Biochemist: What is the starting design, and how does it sit? I have a carrier domain-containing protein from Dictyobacter and a nanobody, each numbered sequentially along its chain.

Target: MTHNSREQDIYPRVATIIRHQVDEDDEITLDTDLLTDLGIESLSFIEIGLAMEKAFGQQFPIADLKRCTTVGDLVQLVIKKVPEEEAASK

Nanobody: QVQLQESGGGLVQAGGSLRLSCAASGRDLNLSAMAWFRQTPGKEREFVAAISGSGDRTLYADSVKGRLTISRGNAKNTVSLQMNVLKPDDTAVYYCAARDRKGGRVHDYWGQGTQVTVSS

Predicted structure:
């Protein structure tokens, strides 16, 4: 088993947040580019940050959010900042 | 169509205070987050502060934390920025921004801006 269970738990929650910020037919995967594929910028990052705080109980600085390029980068930011319950071991 | 109108800008001495206001108008408003950005000539527009649609969560740029307070009116279509302990570096045009969601589509709106000038 090589999958990261934290990533598998967190990705669907992040994807749901992003879904509310984009058009209904946009595809979302870990490799999806926030700006070029989804048009996420400025106010979209703000909404995502506010929604992530609500979902994960941690405030995410706008500077950190804007450094994220892909959906996967957002997932990794959550992993980094949110306390871990038991995750898949490597 | 949504229109945003800023007010409250002006000239103030360093250490002083200003309160900016922004009012949204239009038909069938369903605004979510509202925010303030600012811009000096030759630089990109930078984030200052934001407040969620419900008004229960706020975000601030590190440069303004503790000095600026964003708040939202009871009707949710008005946002204010209380600016305290102003510094010359706060001199900029301040823009109100809002997000509206209609028919499964997201629309972003920007005001015309209000000048804040902080003299030393």
């Amino acid at each position: 088993m090589t999958h990261n269970s934290r990533e598998q738990d967190i990705y669907p929650r992040v994807a749901t947040i992003i879904r509310h910020q984009v058009d209904e037919d946009d595809e979302i995967t870990l490799d999806t580019d926030l700006l070029t594929d989804l048009g996420i910028e400025s106010l979209s990052f703000i909404e995502i940050g506010l929604a992530m705080e609500k979902a994960f109980g941690q405030q995410f600085p706008i500077a950190d959010l804007k450094r994220c390029t892909t959906v996967g980068d957002l997932v990794q930011l959550v992993i980094k900042k949110v306390p871990e319950e038991e995750a898949a071991s490597k | 169509q949504v229109q945003l109108q800023e007010s409250g800008g002006g000239l103030v001495q360093a250490g002083g205070s200003l309160r900016l206001s922004c009012a949204a108008s239009g038909r069938d408003l369903n605004l979510s987050a509202m925010a303030w950005f600012r811009q000096t000539p030759g630089k990109e527009r930078e984030f200052v502060a934001a407040i969620s649609g419900s008004g229960d969560r706020t975000l601030y740029a590190d440069s303004v934390k503790g000095r600026l307070t964003i708040s939202r009116g009871n009707a949710k279509n008005t946002v204010s920025l209380q600016m305290n302990v102003l510094k010359p570096d706060d001199t900029a045009v301040y823009y109100c921004a809002a997000r509206d969601r209609k028919g499964g589509r997201v629309h972003d709106y920007w005001g015309q801006g209000t000048q804040v000038t902080v003299s030393s």

Structural biologist: The structures, and whether a swap strengthens, weakens or preserves binding, are all computed rather than measured. The nanobody's framework Phe37 and Phe47 rest against target Ile46. CDR1 hydrogen-bonds to target Glu47, CDR2 lies along target Glu53, Lys54 and Gln59, and CDR3 covers target Leu43 and reaches His20. Each mutant is compared with the template, the best design so far.

Biochemist: Which way does Ser32Asp + Arg57Leu shift affinity?

Structural biologist: Neither way; predicted affinity is about unchanged, so the template stays. In CDR1, Ser32's hydrogen bond to target Glu47 gives way to a like charge nearby. In CDR2, Leu57 leans on target Glu53 and Lys54 as arginine does. New hydrogen bonds from CDR3 to the target backbone may offset the repulsion.

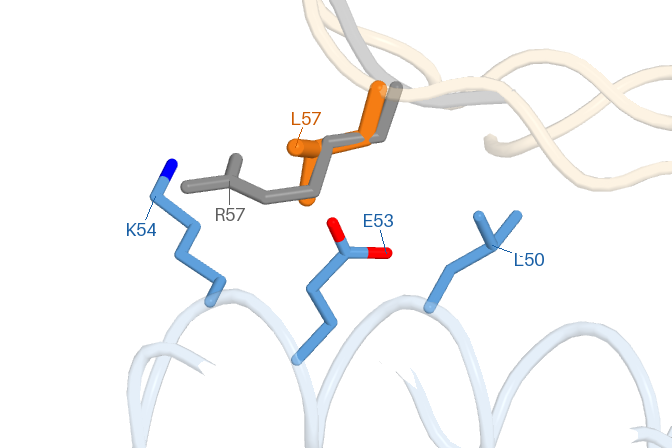
Arg57Leu beside target Leu50, Glu53 and Lys54, with the old side chain gray, the new one orange and target residues blue. Here and below, any dashes link polar atoms that lie close in one sampled model; some don't hold up in repeat predictions, and the text doesn't count them.

Biochemist: What does Ala50Pro + Ile51Leu + Asp108Ser do to binding?

Structural biologist: Decline, and a steep one as predicted. In the template, CDR2's Ala50 touches target Ile46, Ile51 grazes target Leu50, and CDR3's Asp108 meets target Leu43. The mutant cannot be placed reliably. Proline may distort the strand, but no swap is isolated.

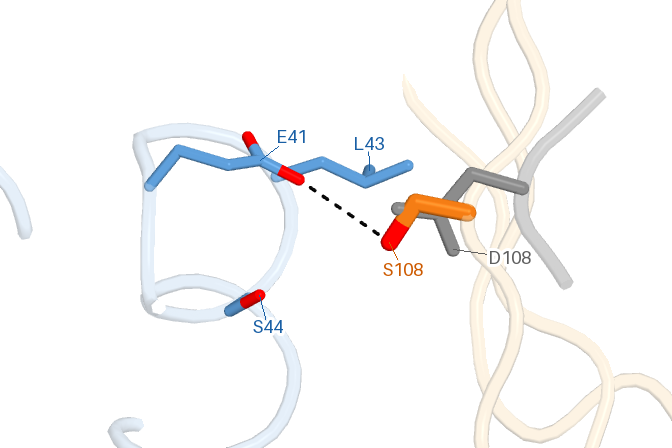
Asp108Ser with target Glu41, Leu43 and Ser44.

Biochemist: Does the nanobody attach better after Ala35Leu + Ala50Val + Ala98Phe?

Structural biologist: No, it is predicted to attach far less well. These alanines, one in each CDR, sit at or near target Leu43 and Ile46. No dependable complex emerges, perhaps because enlarging them all crowds out the target helix.

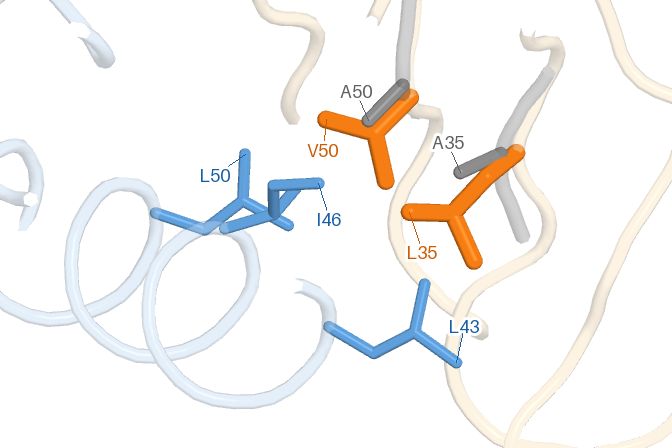
Ala35Leu + Ala50Val with target Leu43, Ile46 and Leu50.

Biochemist: Where does Ala33Gly + Thr58Gln send affinity?

Structural biologist: Downward; the prediction is plainly worse. CDR1's Ala33 touches target Glu47 and makes a backbone hydrogen bond with it, while CDR2's Thr58 makes one with target Gln59. The mutant's placement is uncertain. Glycine removes a methyl group and adds flexibility, which may loosen CDR1.

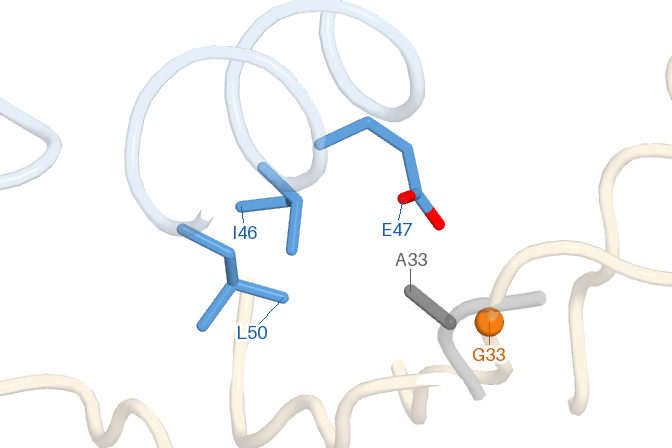
Ala33Gly with target Ile46, Glu47 and Leu50.

Biochemist: And the verdict on Ser32Trp + Ala97Met?

Structural biologist: A large predicted decline. Tryptophan replaces the hydroxyl that bonds to target Glu47, and methionine lengthens a CDR3 residue that just brushes target Leu43. Bulk could be the trouble at either site, but there is no trustworthy model to check.

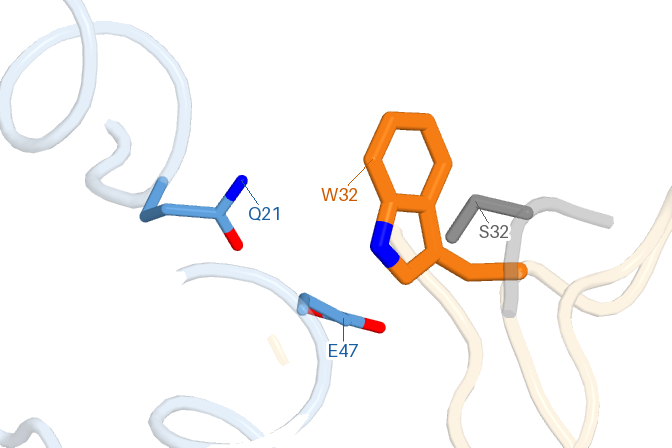
Ser32Trp with target Gln21 and Glu47.

Biochemist: Does Ala33Ile + Gly104Met attach better?

Structural biologist: Yes, it is predicted to, and it becomes the template. Ile33 gives up alanine's backbone hydrogen bond but nestles among target Leu43, Ile46, Glu47 and Leu50. The nanobody's Arg99 loses its bond to target Ser44 and gains a salt bridge with Glu47. In CDR3, Gly104 skims target Asp23 and Met104 finds no lasting partner, so I suspect the gain comes from covering that largely hydrophobic patch.

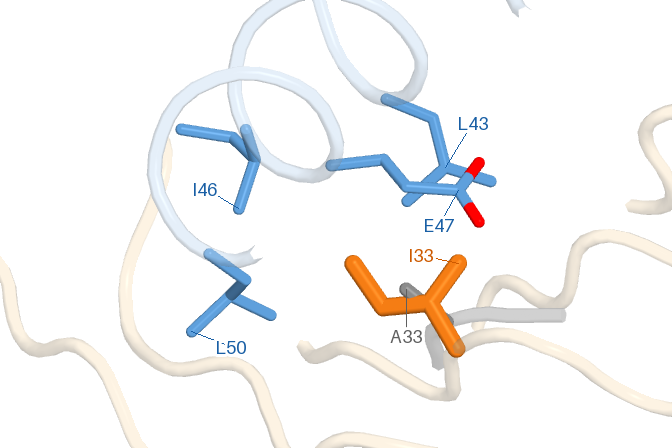
Ala33Ile with target Leu43, Ile46, Glu47 and Leu50.

Biochemist: Up or down for Arg99Asn + Met104Gly?

Structural biologist: Neither; affinity is likely unchanged, and the template stands. Asn99 stays against target Leu43 and replaces the Glu47 salt bridge with a hydrogen bond. Gly104 only grazes the target, while the nanobody's Arg105 gains a salt bridge with target Asp26. A charge at 99 seems dispensable.

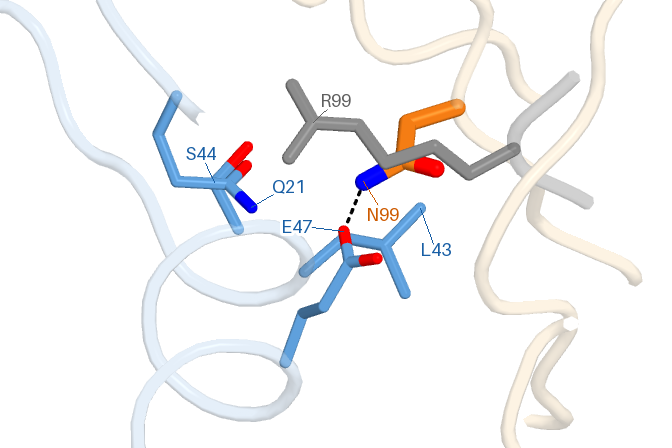
Arg99Asn with target Gln21, Leu43, Ser44 and Glu47.

Biochemist: A verdict on Arg57Thr + Arg99Phe?

Structural biologist: Decline, a severe one in the prediction. The template's salt bridges from Arg57 to target Glu53 and from Arg99 to target Glu47 both go. Thr57 touches target Leu50 and Glu53, and Phe99 lies on target Leu43 and Ile46. That added hydrophobic contact apparently cannot repay the lost polar pairing.

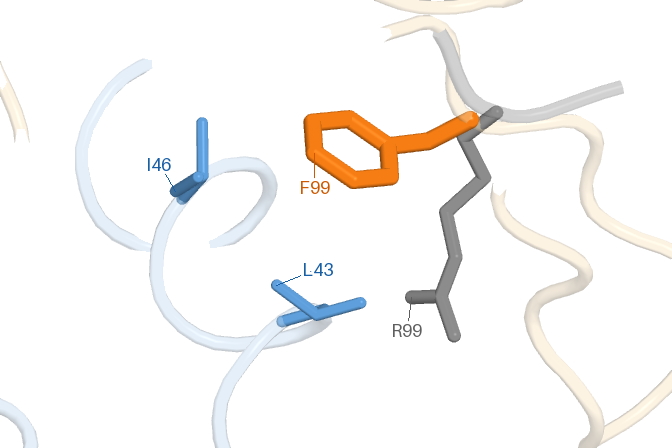
Arg99Phe with target Leu43 and Ile46, the old binder laid onto the new pose.

Biochemist: Is attachment better with Leu29Ile + Arg57Tyr + Arg99Asn?

Structural biologist: No, it is predicted to be weaker. CDR1 position 29 has no stable target contact either way. Tyr57 rests on target Glu53 and Lys54 without a salt bridge, and Asn99 again hydrogen-bonds to target Glu47. Since Asn99 is tolerated in the earlier mutant, the cost may lie in the other swaps or the combination.

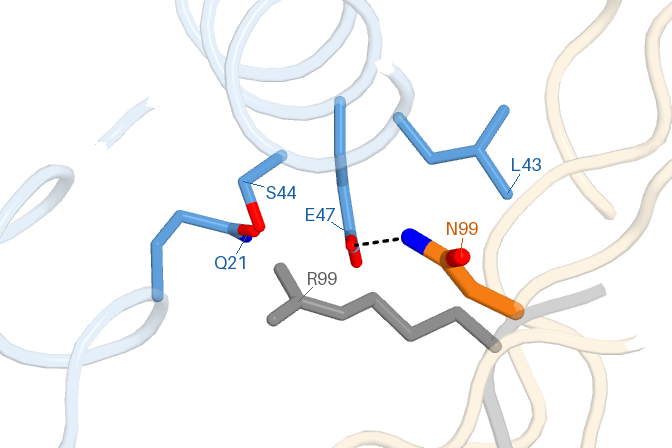
Arg99Asn beside target Gln21, Leu43, Ser44 and Glu47.

Biochemist: How does affinity move with Ile33Leu + Arg99Gln?

Structural biologist: Upward, by prediction, giving a new template. Leu33 keeps to target Leu43 and Ile46, and Gln99 trades the Glu47 salt bridge for a hydrogen bond to target Ser44. The nanobody's Ser32 loses its bond, but framework Phe37 and Trp110 gain contact with target Ile46 and Leu43, respectively. The hydrophobic patch may sit more snugly.

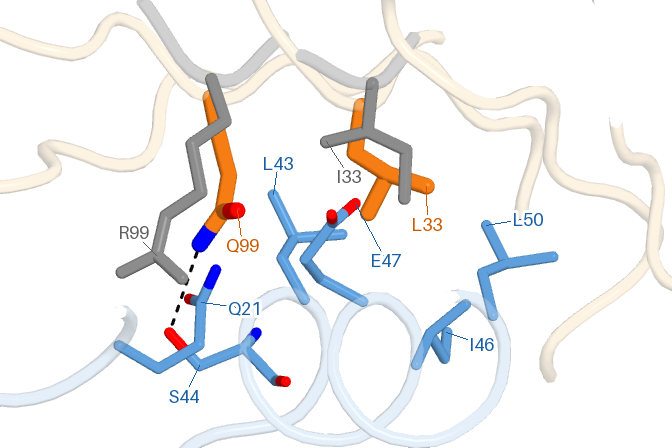
Ile33Leu + Arg99Gln with target Gln21, Leu43, Ser44, Ile46, Glu47 and Leu50.

Biochemist: What is the consequence of Leu33Tyr + Asp108Glu?

Structural biologist: A sharp predicted decline, with no convincing placement. Both original residues touch target Leu43, and both replacements are larger. Tyrosine's ring may not fit where leucine does, though glutamate could share the blame.

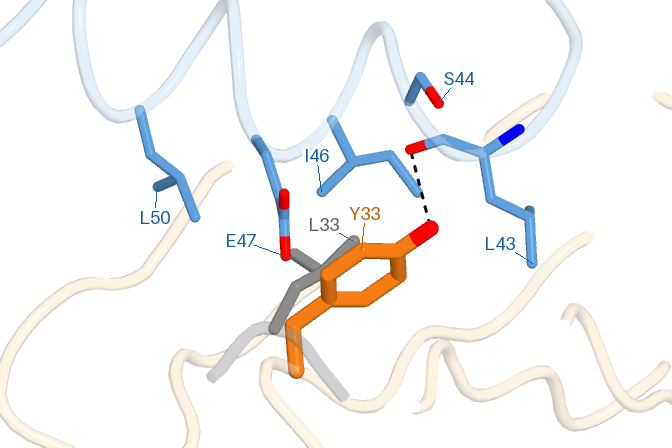
Leu33Tyr with target Leu43, Ser44, Ile46, Glu47 and Leu50.

Biochemist: Does it hold on better after Thr58Pro + Leu59Ile + Arg105Ile?

Structural biologist: No, far less well in the prediction. Pro58, which has no backbone NH, loses the hydrogen bond to target Gln59. The nanobody's Ile59 shifts from that glutamine to target Leu50 and Ile62, and Ile105 cannot keep arginine's salt bridge with target Asp23. Arg57 also leaves the target, suggesting that CDR2 has slipped.

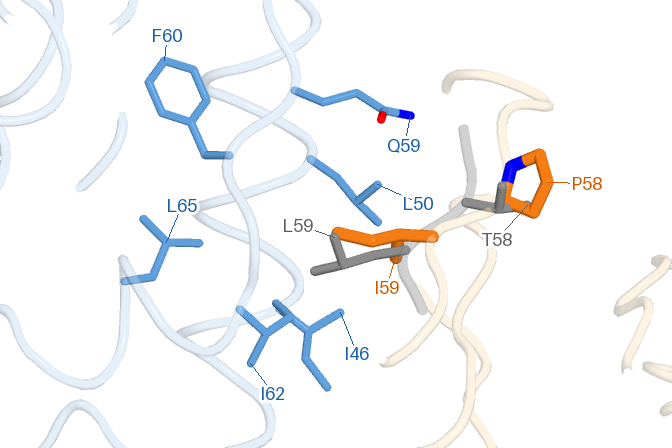
Thr58Pro + Leu59Ile with target Ile46, Leu50, Gln59, Phe60, Ile62 and Leu65.

Biochemist: Which direction for Thr58Leu + Asp108Val?

Structural biologist: Downward; affinity likely drops a long way. Hydrophobic side chains replace polar ones at the backbone link to target Gln59 and beside target Leu43. The resulting complex is too uncertain for its contacts to explain why.

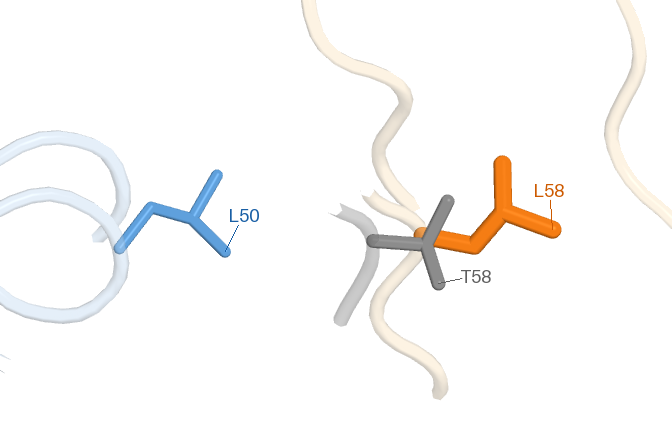
Thr58Leu near target Leu50.

Biochemist: Thr58Ser + Asp108Pro?

Structural biologist: Improvement, as computed, and this is now the template. Ser58 keeps the backbone bond to target Gln59, while Pro108 only brushes target Leu43. The new contacts are elsewhere: Ser32 and Leu33 re-engage target Glu47, and Gln99 bonds to target Gln21. Proline may steady CDR3, but its share cannot be separated from serine's.

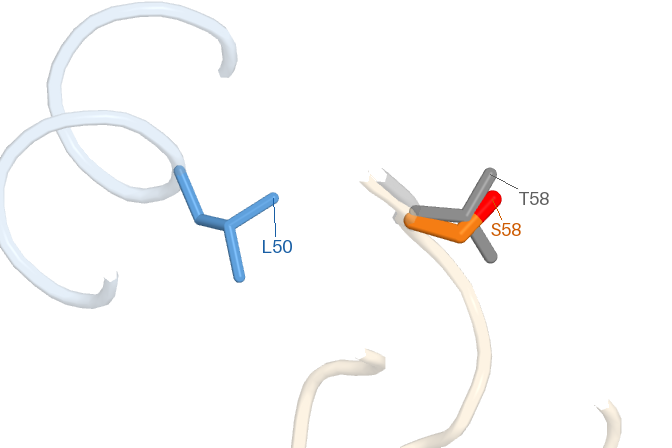
Thr58Ser near target Leu50.

Biochemist: Does Arg57Tyr + Gln99Asn + Val106Pro attach better?

Structural biologist: Yes, the prediction is stronger, so all three swaps carry forward. Tyr57 adds target Leu50 to arginine's contacts with Glu53 and Lys54. Asn99 keeps the hydrogen bond to target Glu47 but drops those to Gln21 and Ser44. Pro106 sits on target Gln21 as valine does, and neighboring Arg105 gains a salt bridge with target Asp26. Tyr57 and Asn99 also appear together in an earlier, weaker mutant, so context seems to matter.

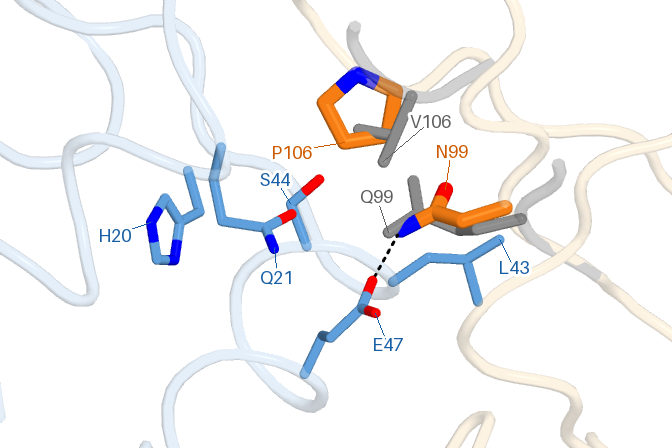
Gln99Asn + Val106Pro with target His20, Gln21, Leu43, Ser44 and Glu47.

Biochemist: Where does affinity go with Asn99Leu + Met104Asp + Pro108Met?

Structural biologist: Far downward, in the prediction, and the binding mode is unresolved. Leucine cannot make Asn99's hydrogen bond to target Glu47. Aspartate brings a like charge where Met104 now touches target Glu24, and methionine replaces a rigid proline beside target Leu43. Any of these could hurt.

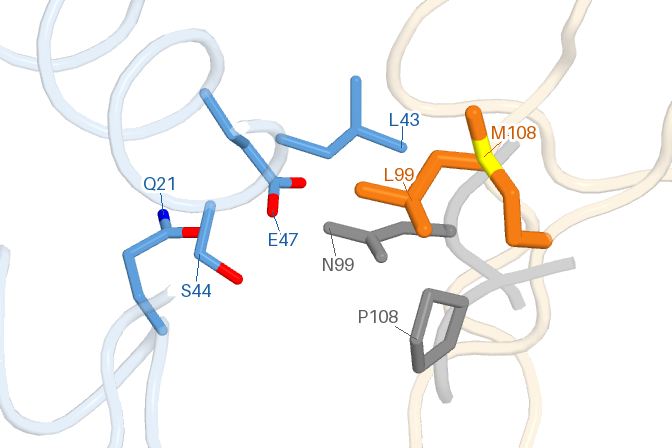
Asn99Leu + Pro108Met with target Gln21, Leu43, Ser44 and Glu47.

Biochemist: Your verdict on Leu33Ala + Asn99Arg?

Structural biologist: A steep predicted decline, without a reliable complex. Both swaps restore starting residues. Alanine cannot match leucine's reach to target Leu43 and Ile46, and arginine may no longer fit beside target Glu47 in this altered CDR3.

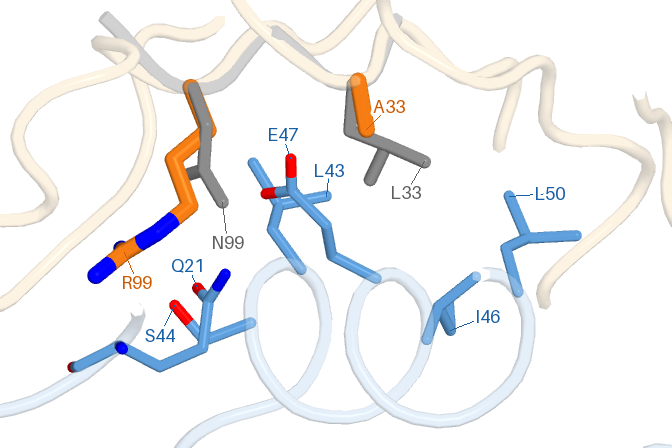
Leu33Ala + Asn99Arg with target Gln21, Leu43, Ser44, Ile46, Glu47 and Leu50, the mutant laid onto the template's pose.

Biochemist: Is attachment better after Leu33Asn + Asn99Tyr?

Structural biologist: No, it is predicted to be much poorer. Asn33 hydrogen-bonds to target Glu47 but abandons Leu43 and Ile46. Tyr99 lies against target Ile46 and Glu47, losing asparagine's hydrogen bond and its Leu43 contact. The nanobody's Ser32 and Arg105 also lose their links to target Glu47 and Asp26. The hydrophobic and polar roles apparently cannot trade places.

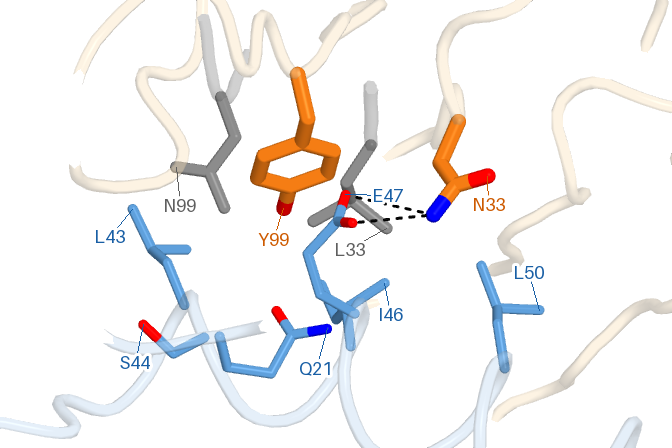
Leu33Asn + Asn99Tyr with target Gln21, Leu43, Ser44, Ile46, Glu47 and Leu50.

Biochemist: Which design comes out best overall?

Structural biologist: The standing template, with Ala33Leu + Arg57Tyr + Thr58Ser + Arg99Asn + Gly104Met + Val106Pro + Asp108Pro relative to the start. It is predicted to bind far better, with a confidently modelled interface.

Final nanobody: QVQLQESGGGLVQAGGSLRLSCAASGRDLNLSLMAWFRQTPGKEREFVAAISGSGDYSLYADSVKGRLTISRGNAKNTVSLQMNVLKPDDTAVYYCAANDRKGMRPHPYWGQGTQVTVSS

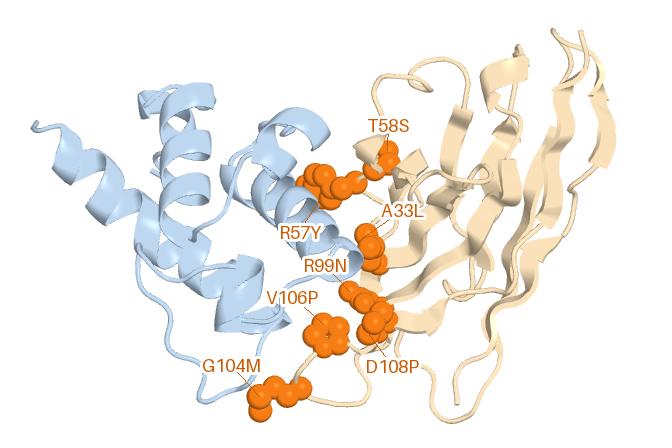
The whole final complex, with the target pale blue, the binder pale orange and side chains that differ from the start as orange spheres.

Biochemist: So what does this target want from a binder?

Structural biologist: The predictions favor hydrophobic cover for target Leu43 and Ile46, with polar partners around it. On the nanobody, that cover comes from leucine or isoleucine at 33, supported by Phe37, Phe47, Ala97, Pro108 and Trp110. Target Glu47 is well served by Ser32 and a neutral amide at 99, asparagine or glutamine.

In CDR2, they favor serine or threonine at 58, keeping the backbone bond to target Gln59, with Leu59 against target Ile62 and, in the final setting, Tyr57 across target Leu50, Glu53 and Lys54. In CDR3, Arg101 bonds to the backbone of target His20, Pro106 rests on target Gln21, and Arg105 pairs with target Asp23 and Asp26.

They argue against tiny, polar or aromatic replacements at nanobody position 33, leucine or aromatics at 99, proline or larger residues at 58, and enlarging the alanines at 35, 50, 97 and 98. Every swap comes with others, so these preferences are inferred from combinations.